Researcher: How does a binder cover exposed hydrophobic side chains on a beta sheet while accommodating the charges around them? That is the problem posed by this site on the YcgL domain-containing protein WN56_02940, from Gammaproteobacteria.

The target sequence is: MYCAIYRSKKKEGTYLYLAEKDKFDDVPEALMNSFGQPEFAMMINLDKRDKLAVVDINKVKQSLQSDGFFVQLPPPPDAALQAIRNKNEKL

The starting minibinder, of 86 residues, is: NEEEEERIFLKNKSELLERFKKVIKEEKGDDSEEIIEDMADFIEWADSIKQLINAMYAYVYITGLDAKRLLKKLEKAIEEMLKENQ

A model of the two together, with the target as the first chain:
Amino acid sequence: MYCAIYRSKKKEGTYLYLAEKDKFDDVPEALMNSFGQPEFAMMINLDKRDKLAVVDINKVKQSLQSDGFFVQLPPPPDAALQAIRNKNEKL
Amino acid sequence: NEEEEERIFLKNKSELLERFKKVIKEEKGDDSEEIIEDMADFIEWADSIKQLINAMYAYVYITGLDAKRLLKKLEKAIEEMLKENQ
Repeated sequence: MYCAIYRSKKKEGTYLYLAEKDKFDDVPEALMNSFGQPEFAMMINLDKRDKLAVVDINKVKQSLQSDGFFVQLPPPPDAALQAIRNKNEKL
Repeated sequence: NEEEEERIFLKNKSELLERFKKVIKEEKGDDSEEIIEDMADFIEWADSIKQLINAMYAYVYITGLDAKRLLKKLEKAIEEMLKENQ
């Protein structure tokens, strides 16, 4: 199962997964307004791996099949610390 | 000279992939094959260096790959390819 992944420049750490590249029709308008203009990041094959770093890969697959999209929110309540670590890794 | 760099990138994707393969094999050894396949796709589809870098960083973030050193070395390979093809 391939999907297209888009980064939100407006909401750091938020990603949008689509079942088909550039097919935003199934994404609620309110979600797209909150997400901002999507920045395409990559196509990825979810069947090549058993897990993802932050979200449950099986929930992602189910959402793509049922809704055509999945939204990855930023990490849990320690998000400030995670953001600092991610910034340091870019250095 | 961003316009010149984008032109060199688009013209030299095969060379960039070969540089990427060398770096990835050195850093990840037996685990390199899947990463190389994914990077080849990113290079092929990218219309700009910014798009390629975005894909590389998102890939590491989404997959959880421990690749901080790898990403820096791949960025250096991009810079070296640009410099050598001016």

Modeller: Every structure and binding outcome here is computed, and none is measured. The binder starts with its second and third helices against the target. They cover the target's Ile5, Tyr15 and Met42, and make polar contacts with its Glu39, Lys48 and Arg49.

Researcher: The first round tries Trp45Tyr in binder helix 2. What happens?

Modeller: Predicted affinity is essentially unchanged. Neither aromatic side chain keeps a consistent contact with the target at this stage, and the starting design remains the incumbent, our best so far.

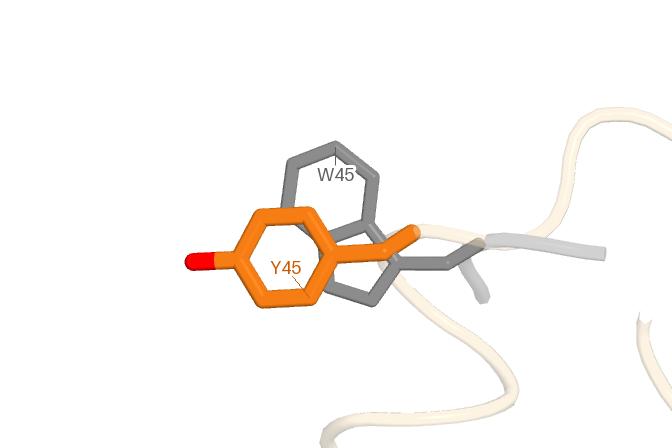
Trp45Tyr, with the old side chain gray and the new one orange; target residues, blue in close-ups, are too distant to appear. Here and below, any dashes link polar atoms that lie close in one sampled model; the text goes by what most predictions agree on, which may be fewer bonds.

Researcher: What about Glu34Ile in helix 2 with Ala55Ile in helix 3?

Modeller: The pair scores below the incumbent. Glu34 has a salt bridge to target Arg49, and Ala55 grazes target Ala41 and Met42, but the variant cannot be placed reliably. Crowding at position 55 is plausible, though either substitution could be responsible.

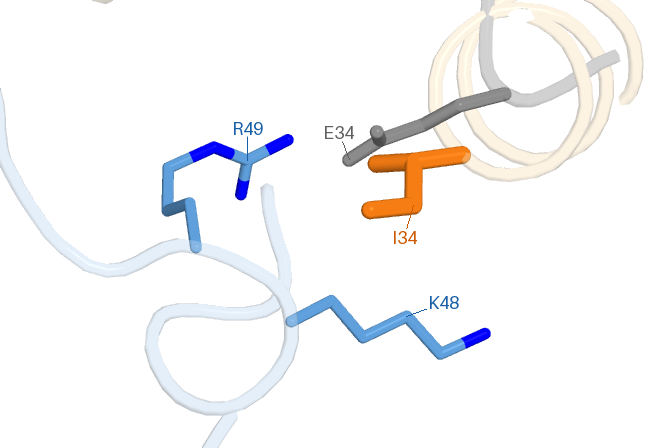
Glu34Ile beside target Lys48 and Arg49.

Researcher: And Gly64Lys in a loop, with Lys72Met in helix 4?

Modeller: Predicted affinity is lower, and the binding arrangement becomes uncertain. In the incumbent, Gly64 just reaches target Ala53 and Lys72 has no lasting contact, which does little to explain the loss.

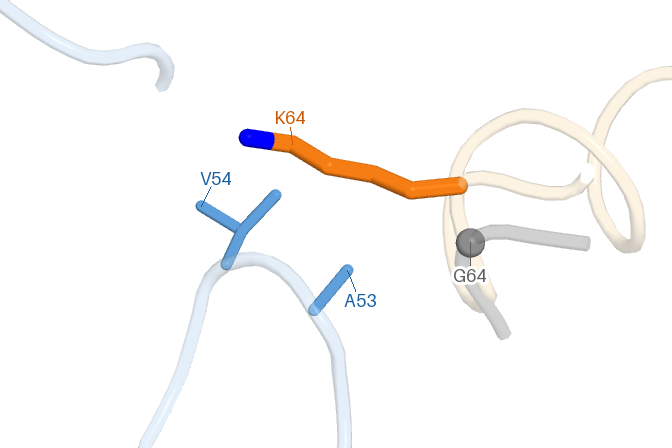
Gly64Lys near target Ala53 and Val54.

Researcher: Suppose the loop takes Gly64Met, alongside Tyr61Trp in helix 3?

Modeller: That scores level with the incumbent, which stays. Trp61 keeps the tyrosine's contact with target Tyr15 and adds target Pro75, while Met64, like glycine, only brushes target Ala53. The binder shifts: its Leu65 meets that alanine, and its Ala58 replaces Ile62 against target Met42. The gains and losses may cancel.

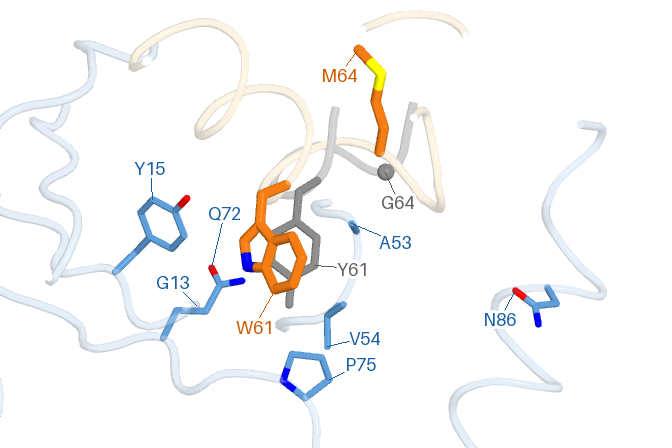
Tyr61Trp and Gly64Met with target residues including Tyr15, Ala53 and Pro75.

Researcher: What does Phe42Ile do in helix 2?

Modeller: Predicted affinity is higher, making this the new incumbent. Both side chains rest against target Met42, but with isoleucine, binder Asp41 gains a hydrogen bond to target Tyr2. The smaller hydrophobic residue may let the helix settle more favorably.

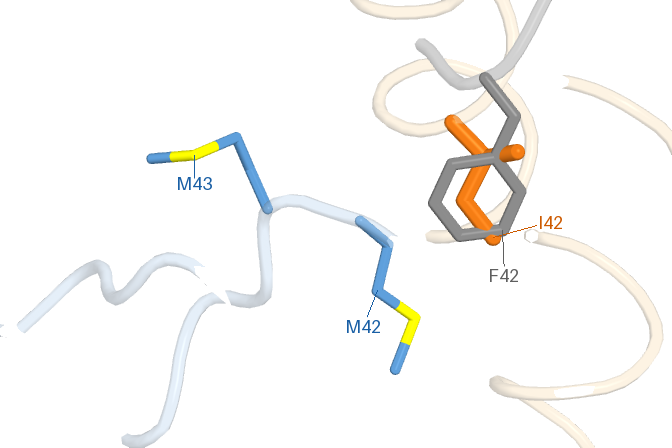
Phe42Ile beside target Met42 and Met43.

Researcher: With Ile42 in place, how does Glu34Leu fare?

Modeller: It scores far above the incumbent and is kept. The salt bridge to target Arg49 gives way to packing against both target Lys48 and Arg49, and binder Tyr59 picks up target Ile44. Lysine and arginine carry their charges on hydrocarbon stems, and covering those may be worth more than an ion pair competing with water.

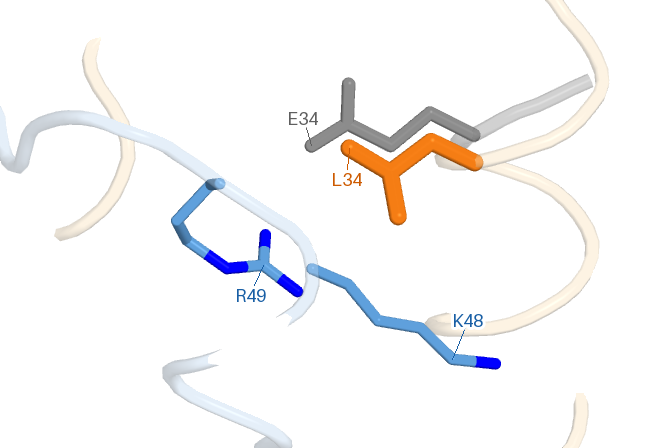
Glu34Leu beside target Lys48 and Arg49.

Researcher: What comes of Ile42Trp together with Tyr59Trp in helix 3?

Modeller: Predicted affinity is far lower. Ile42 and Tyr59 both lie against target Met42, with Tyr59 also on target Ile44, whereas the double tryptophan yields no dependable complex. The larger rings probably overfill this space, although their separate effects are unknown.

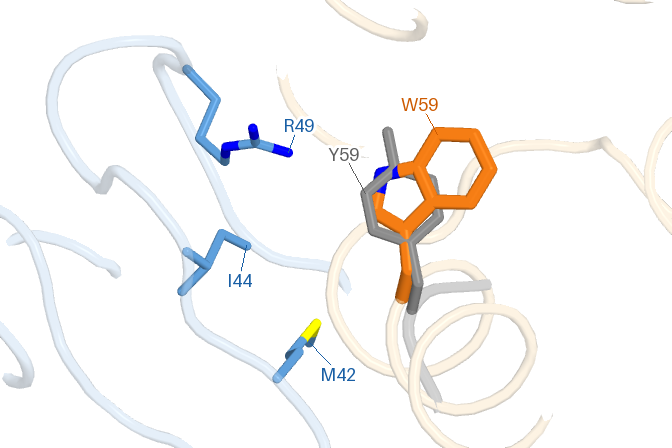
Tyr59Trp with target Met42, Ile44 and Arg49.

Researcher: How about Glu6Lys in helix 1 and Glu33Lys in helix 2?

Modeller: Together they score above the incumbent, and both carry forward. Neither position holds a target contact before or after, so contacts offer no explanation. Reversing these charges could alter long-range electrostatics or the binder's own stability.

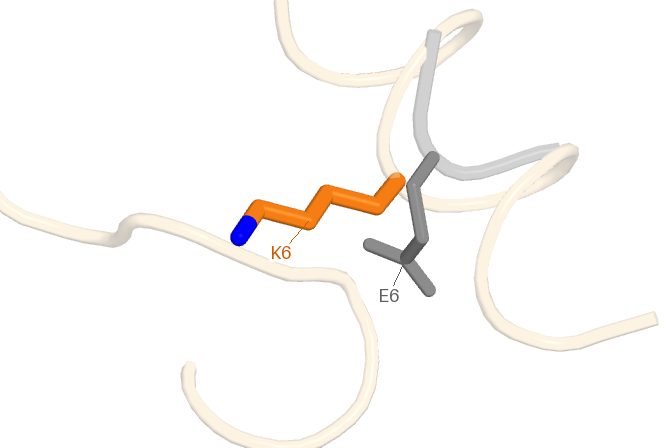
Glu6Lys, with no target residue near enough to draw.

Researcher: This round pairs Asn54Asp and Ala58Ile in helix 3. What is the result?

Modeller: Higher predicted affinity, so both join the incumbent. Asn54 only skims target Arg7 and Glu39, whereas Asp54 lies against Arg7 and forms a salt bridge with it. Ile58 turns alanine's glancing contacts with target Tyr15, Ala41 and Met42 into packing, and also reaches Arg7. Binder Tyr61 gains target Val54.

There are possible costs: Asp54 sits near the negative target Glu39, binder Lys50 near the positive target Arg7, and binder Ile62 leaves target Met42. The fuller packing and new ion pair presumably outweigh these, but this round cannot divide the credit.

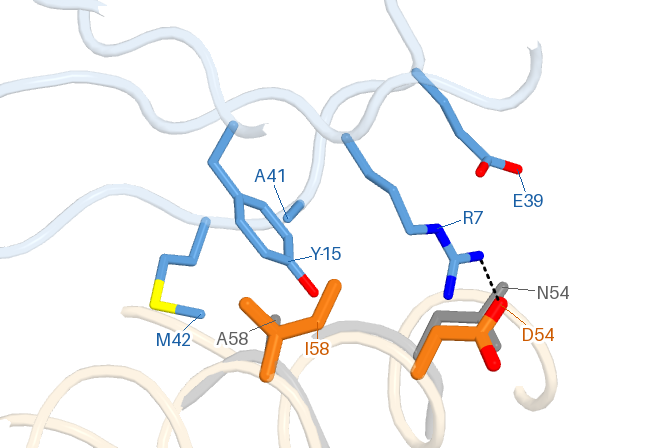
Ala58Ile and Asn54Asp with target Arg7, Tyr15, Glu39, Ala41 and Met42.

Researcher: And Asp41Leu, back in helix 2?

Modeller: Predicted affinity holds steady, so Asp41 stays. Leucine gives up the hydrogen bond to target Tyr2 but still touches that residue, and adds target Met43 and Ile44. Broader nonpolar contact seems to repay the lost bond.

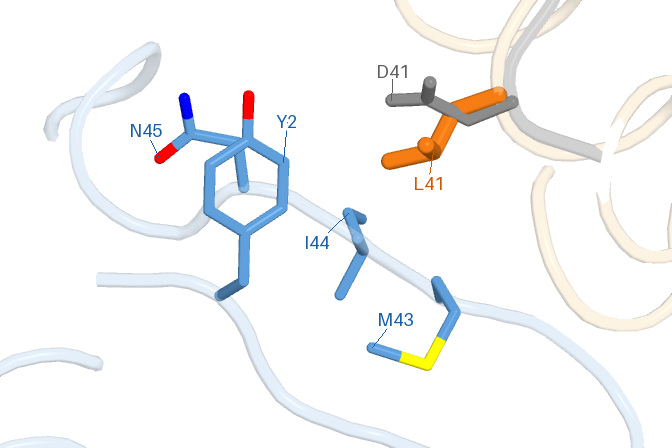
Asp41Leu among target Tyr2, Met43, Ile44 and Asn45.

Researcher: What follows from Ile62Ala, near the end of helix 3?

Modeller: It scores below the incumbent. The hydrogen bond to target Ala53 survives, since it joins backbone to backbone. However, binder Ile58 loses target Met42, and binder Tyr59 loses target Ile44. The isoleucine's bulk may help position its neighbors on the sheet.

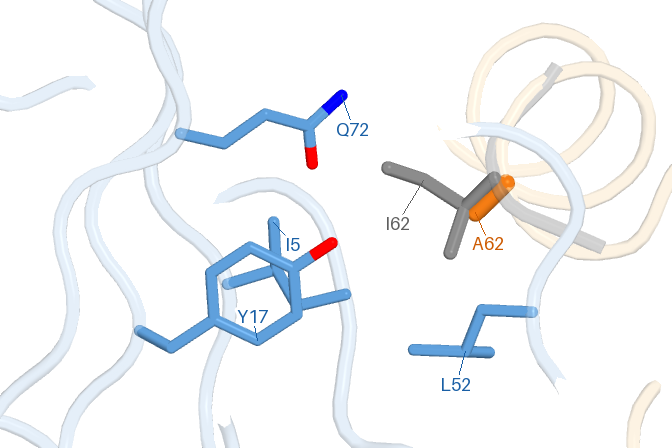
Ile62Ala with target Ile5, Tyr17, Leu52 and Gln72.

Researcher: How do Glu37Trp in helix 2 and Tyr61Met do together?

Modeller: Predicted affinity is lower, and neither is kept. Trp37 exchanges a salt bridge with target Lys48 for packing, while Met61 keeps target Tyr15 but loses target Val54. Either loss might matter.

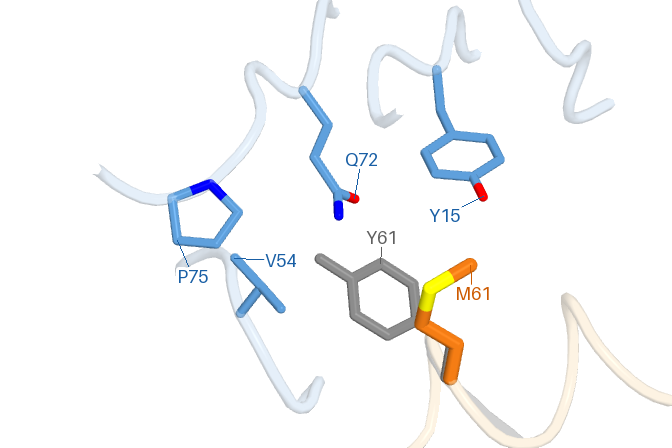
Tyr61Met near target Tyr15, Val54, Gln72 and Pro75.

Researcher: What about Glu37Phe with the reversal Asp54Asn?

Modeller: The variant roughly ties with the incumbent and is set aside. Phe37 leans on target Lys48 in place of the salt bridge. Asn54 gives up the bridge to target Arg7, but the like-charge pairings at binder positions 50 and 54 disappear too, which may compensate.

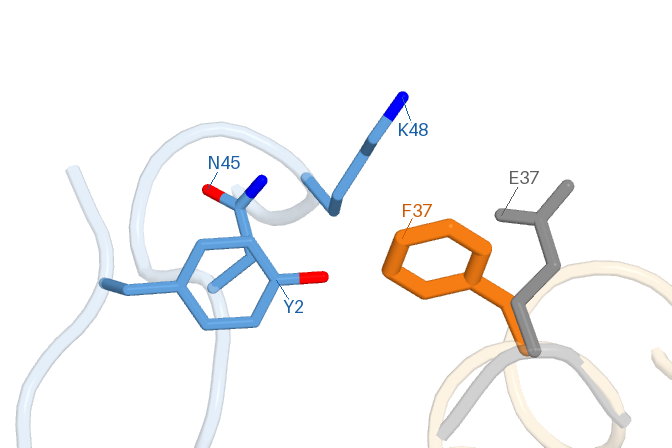
Glu37Phe beside target Tyr2, Asn45 and Lys48.

Researcher: And Glu37Tyr alone?

Modeller: Predicted affinity is again comparable, so Glu37 remains. Tyrosine replaces the salt bridge with packing against target Lys48 and Tyr2, plus hydrogen bonds to target Tyr2 and Asn45. Quite different chemistries appear to serve equally well here.

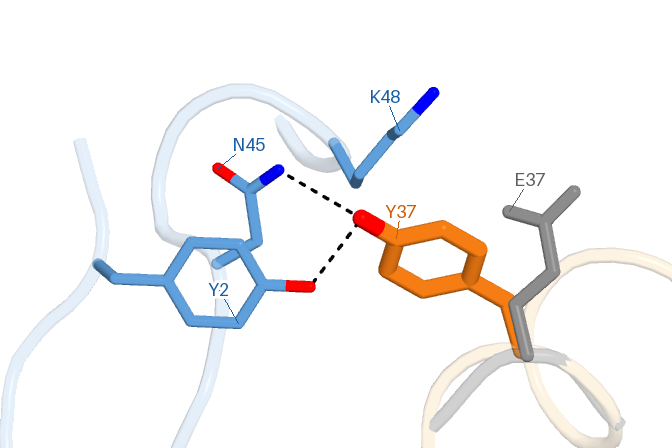
Glu37Tyr beside target Tyr2, Asn45 and Lys48.

Researcher: What if Asp54Asn comes with Lys72Arg?

Modeller: It scores about even, leaving the incumbent in place. Position 72 has no persistent target contact either way, and Asn54 again sheds both the bridge to target Arg7 and the like-charge pairings. Since the reversal is tolerated in both settings, Ala58Ile probably supplies most of the gain it shares with Asn54Asp.

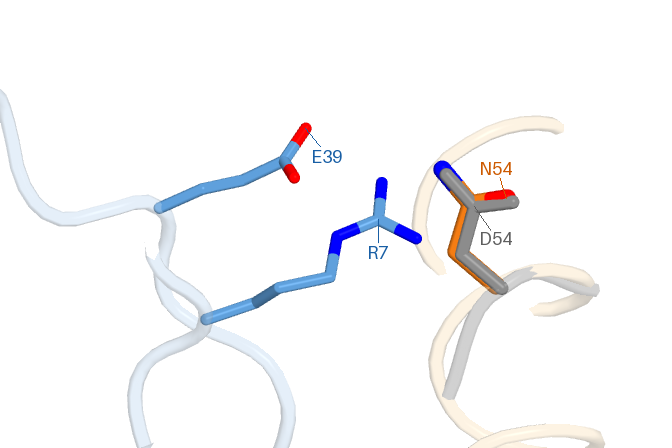
Asp54Asn near target Arg7 and Glu39.

Researcher: How does helix 3 respond to Ala55Val with Thr63Asp?

Modeller: That scores far below the incumbent. Ala55 lightly touches target Ala41 and Met42, as Thr63 does target Ile44, Arg49 and Ala53, but the variant has no trustworthy placement. Valine may crowd the sheet, or aspartate may be costly to shield from water. Both rounds that enlarge Ala55 do poorly, though each includes another substitution.

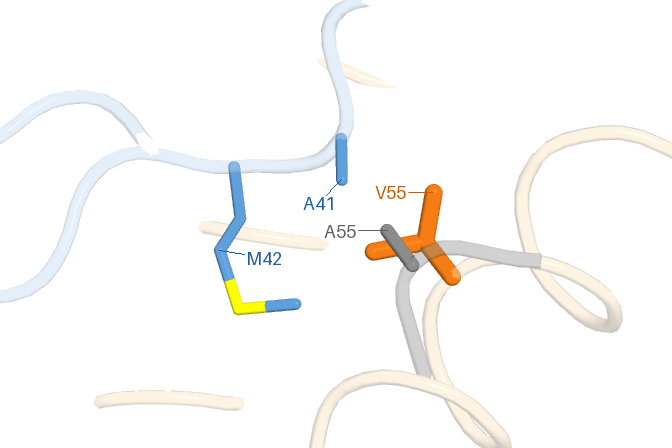
Ala55Val beside target Ala41 and Met42.

Researcher: What happens with Tyr61Ala?

Modeller: Predicted affinity scarcely moves, and Tyr61 is retained. Its packing against target Tyr15 and Val54 dwindles to faint contact with target Tyr15 and Ala53. The ring therefore looks dispensable, and losing Val54 alone is unlikely to explain the result for Glu37Trp with Tyr61Met.

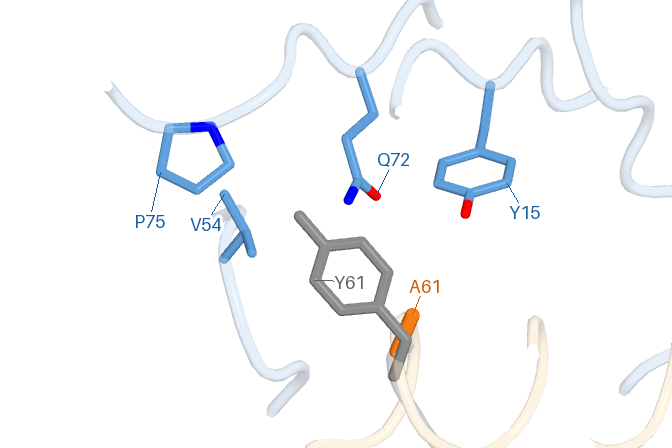
Tyr61Ala near target Tyr15, Val54, Gln72 and Pro75.

Researcher: Which design is best overall?

Modeller: The one carrying Glu6Lys, Glu33Lys, Glu34Leu, Phe42Ile, Asn54Asp and Ala58Ile. Its predicted affinity is far higher than the starting design's, and its interface is modelled with confidence.

Its sequence is: NEEEEKRIFLKNKSELLERFKKVIKEEKGDDSKLIIEDMADIIEWADSIKQLIDAMYIYVYITGLDAKRLLKKLEKAIEEMLKENQ

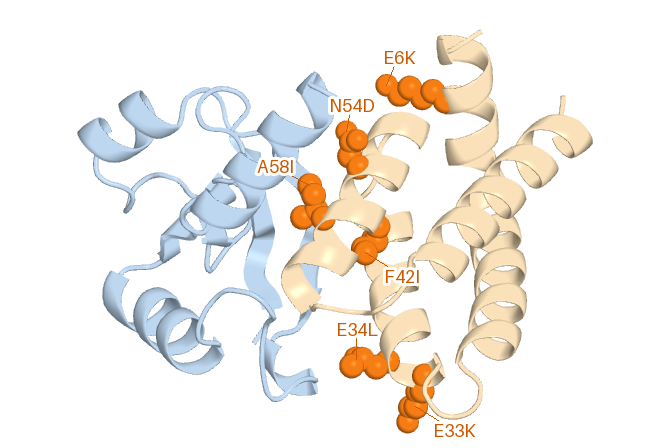
The final complex, with the target pale blue, the binder pale orange and side chains that differ from the start as orange spheres.

Researcher: So what does this target want from a binder?

Modeller: The predictions favor fitted hydrophobic packing around target Met42, supplied by binder Ile42, Ile58 and Tyr59. They also favor leucine at binder position 34 against target Lys48 and Arg49, and isoleucine over alanine at position 62, whose backbone bonds to target Ala53.

Around that core in the final model, binder Asp38 pairs with target Arg49, binder Gln51 bonds to the backbone of target Phe40, and binder Trp45 rests on target Lys21, Phe40 and Met43, though no round isolates the worth of these contacts. There is latitude elsewhere on the binder: glutamate or tyrosine at 37, aspartate or leucine at 41, aspartate or asparagine at 54, and tyrosine or alanine at 61.

The predictions argue against paired tryptophans at binder positions 42 and 59. More tentatively, because these substitutions come with partners, they discourage enlarging Ala55 or introducing aspartate at 63 or lysine at 64.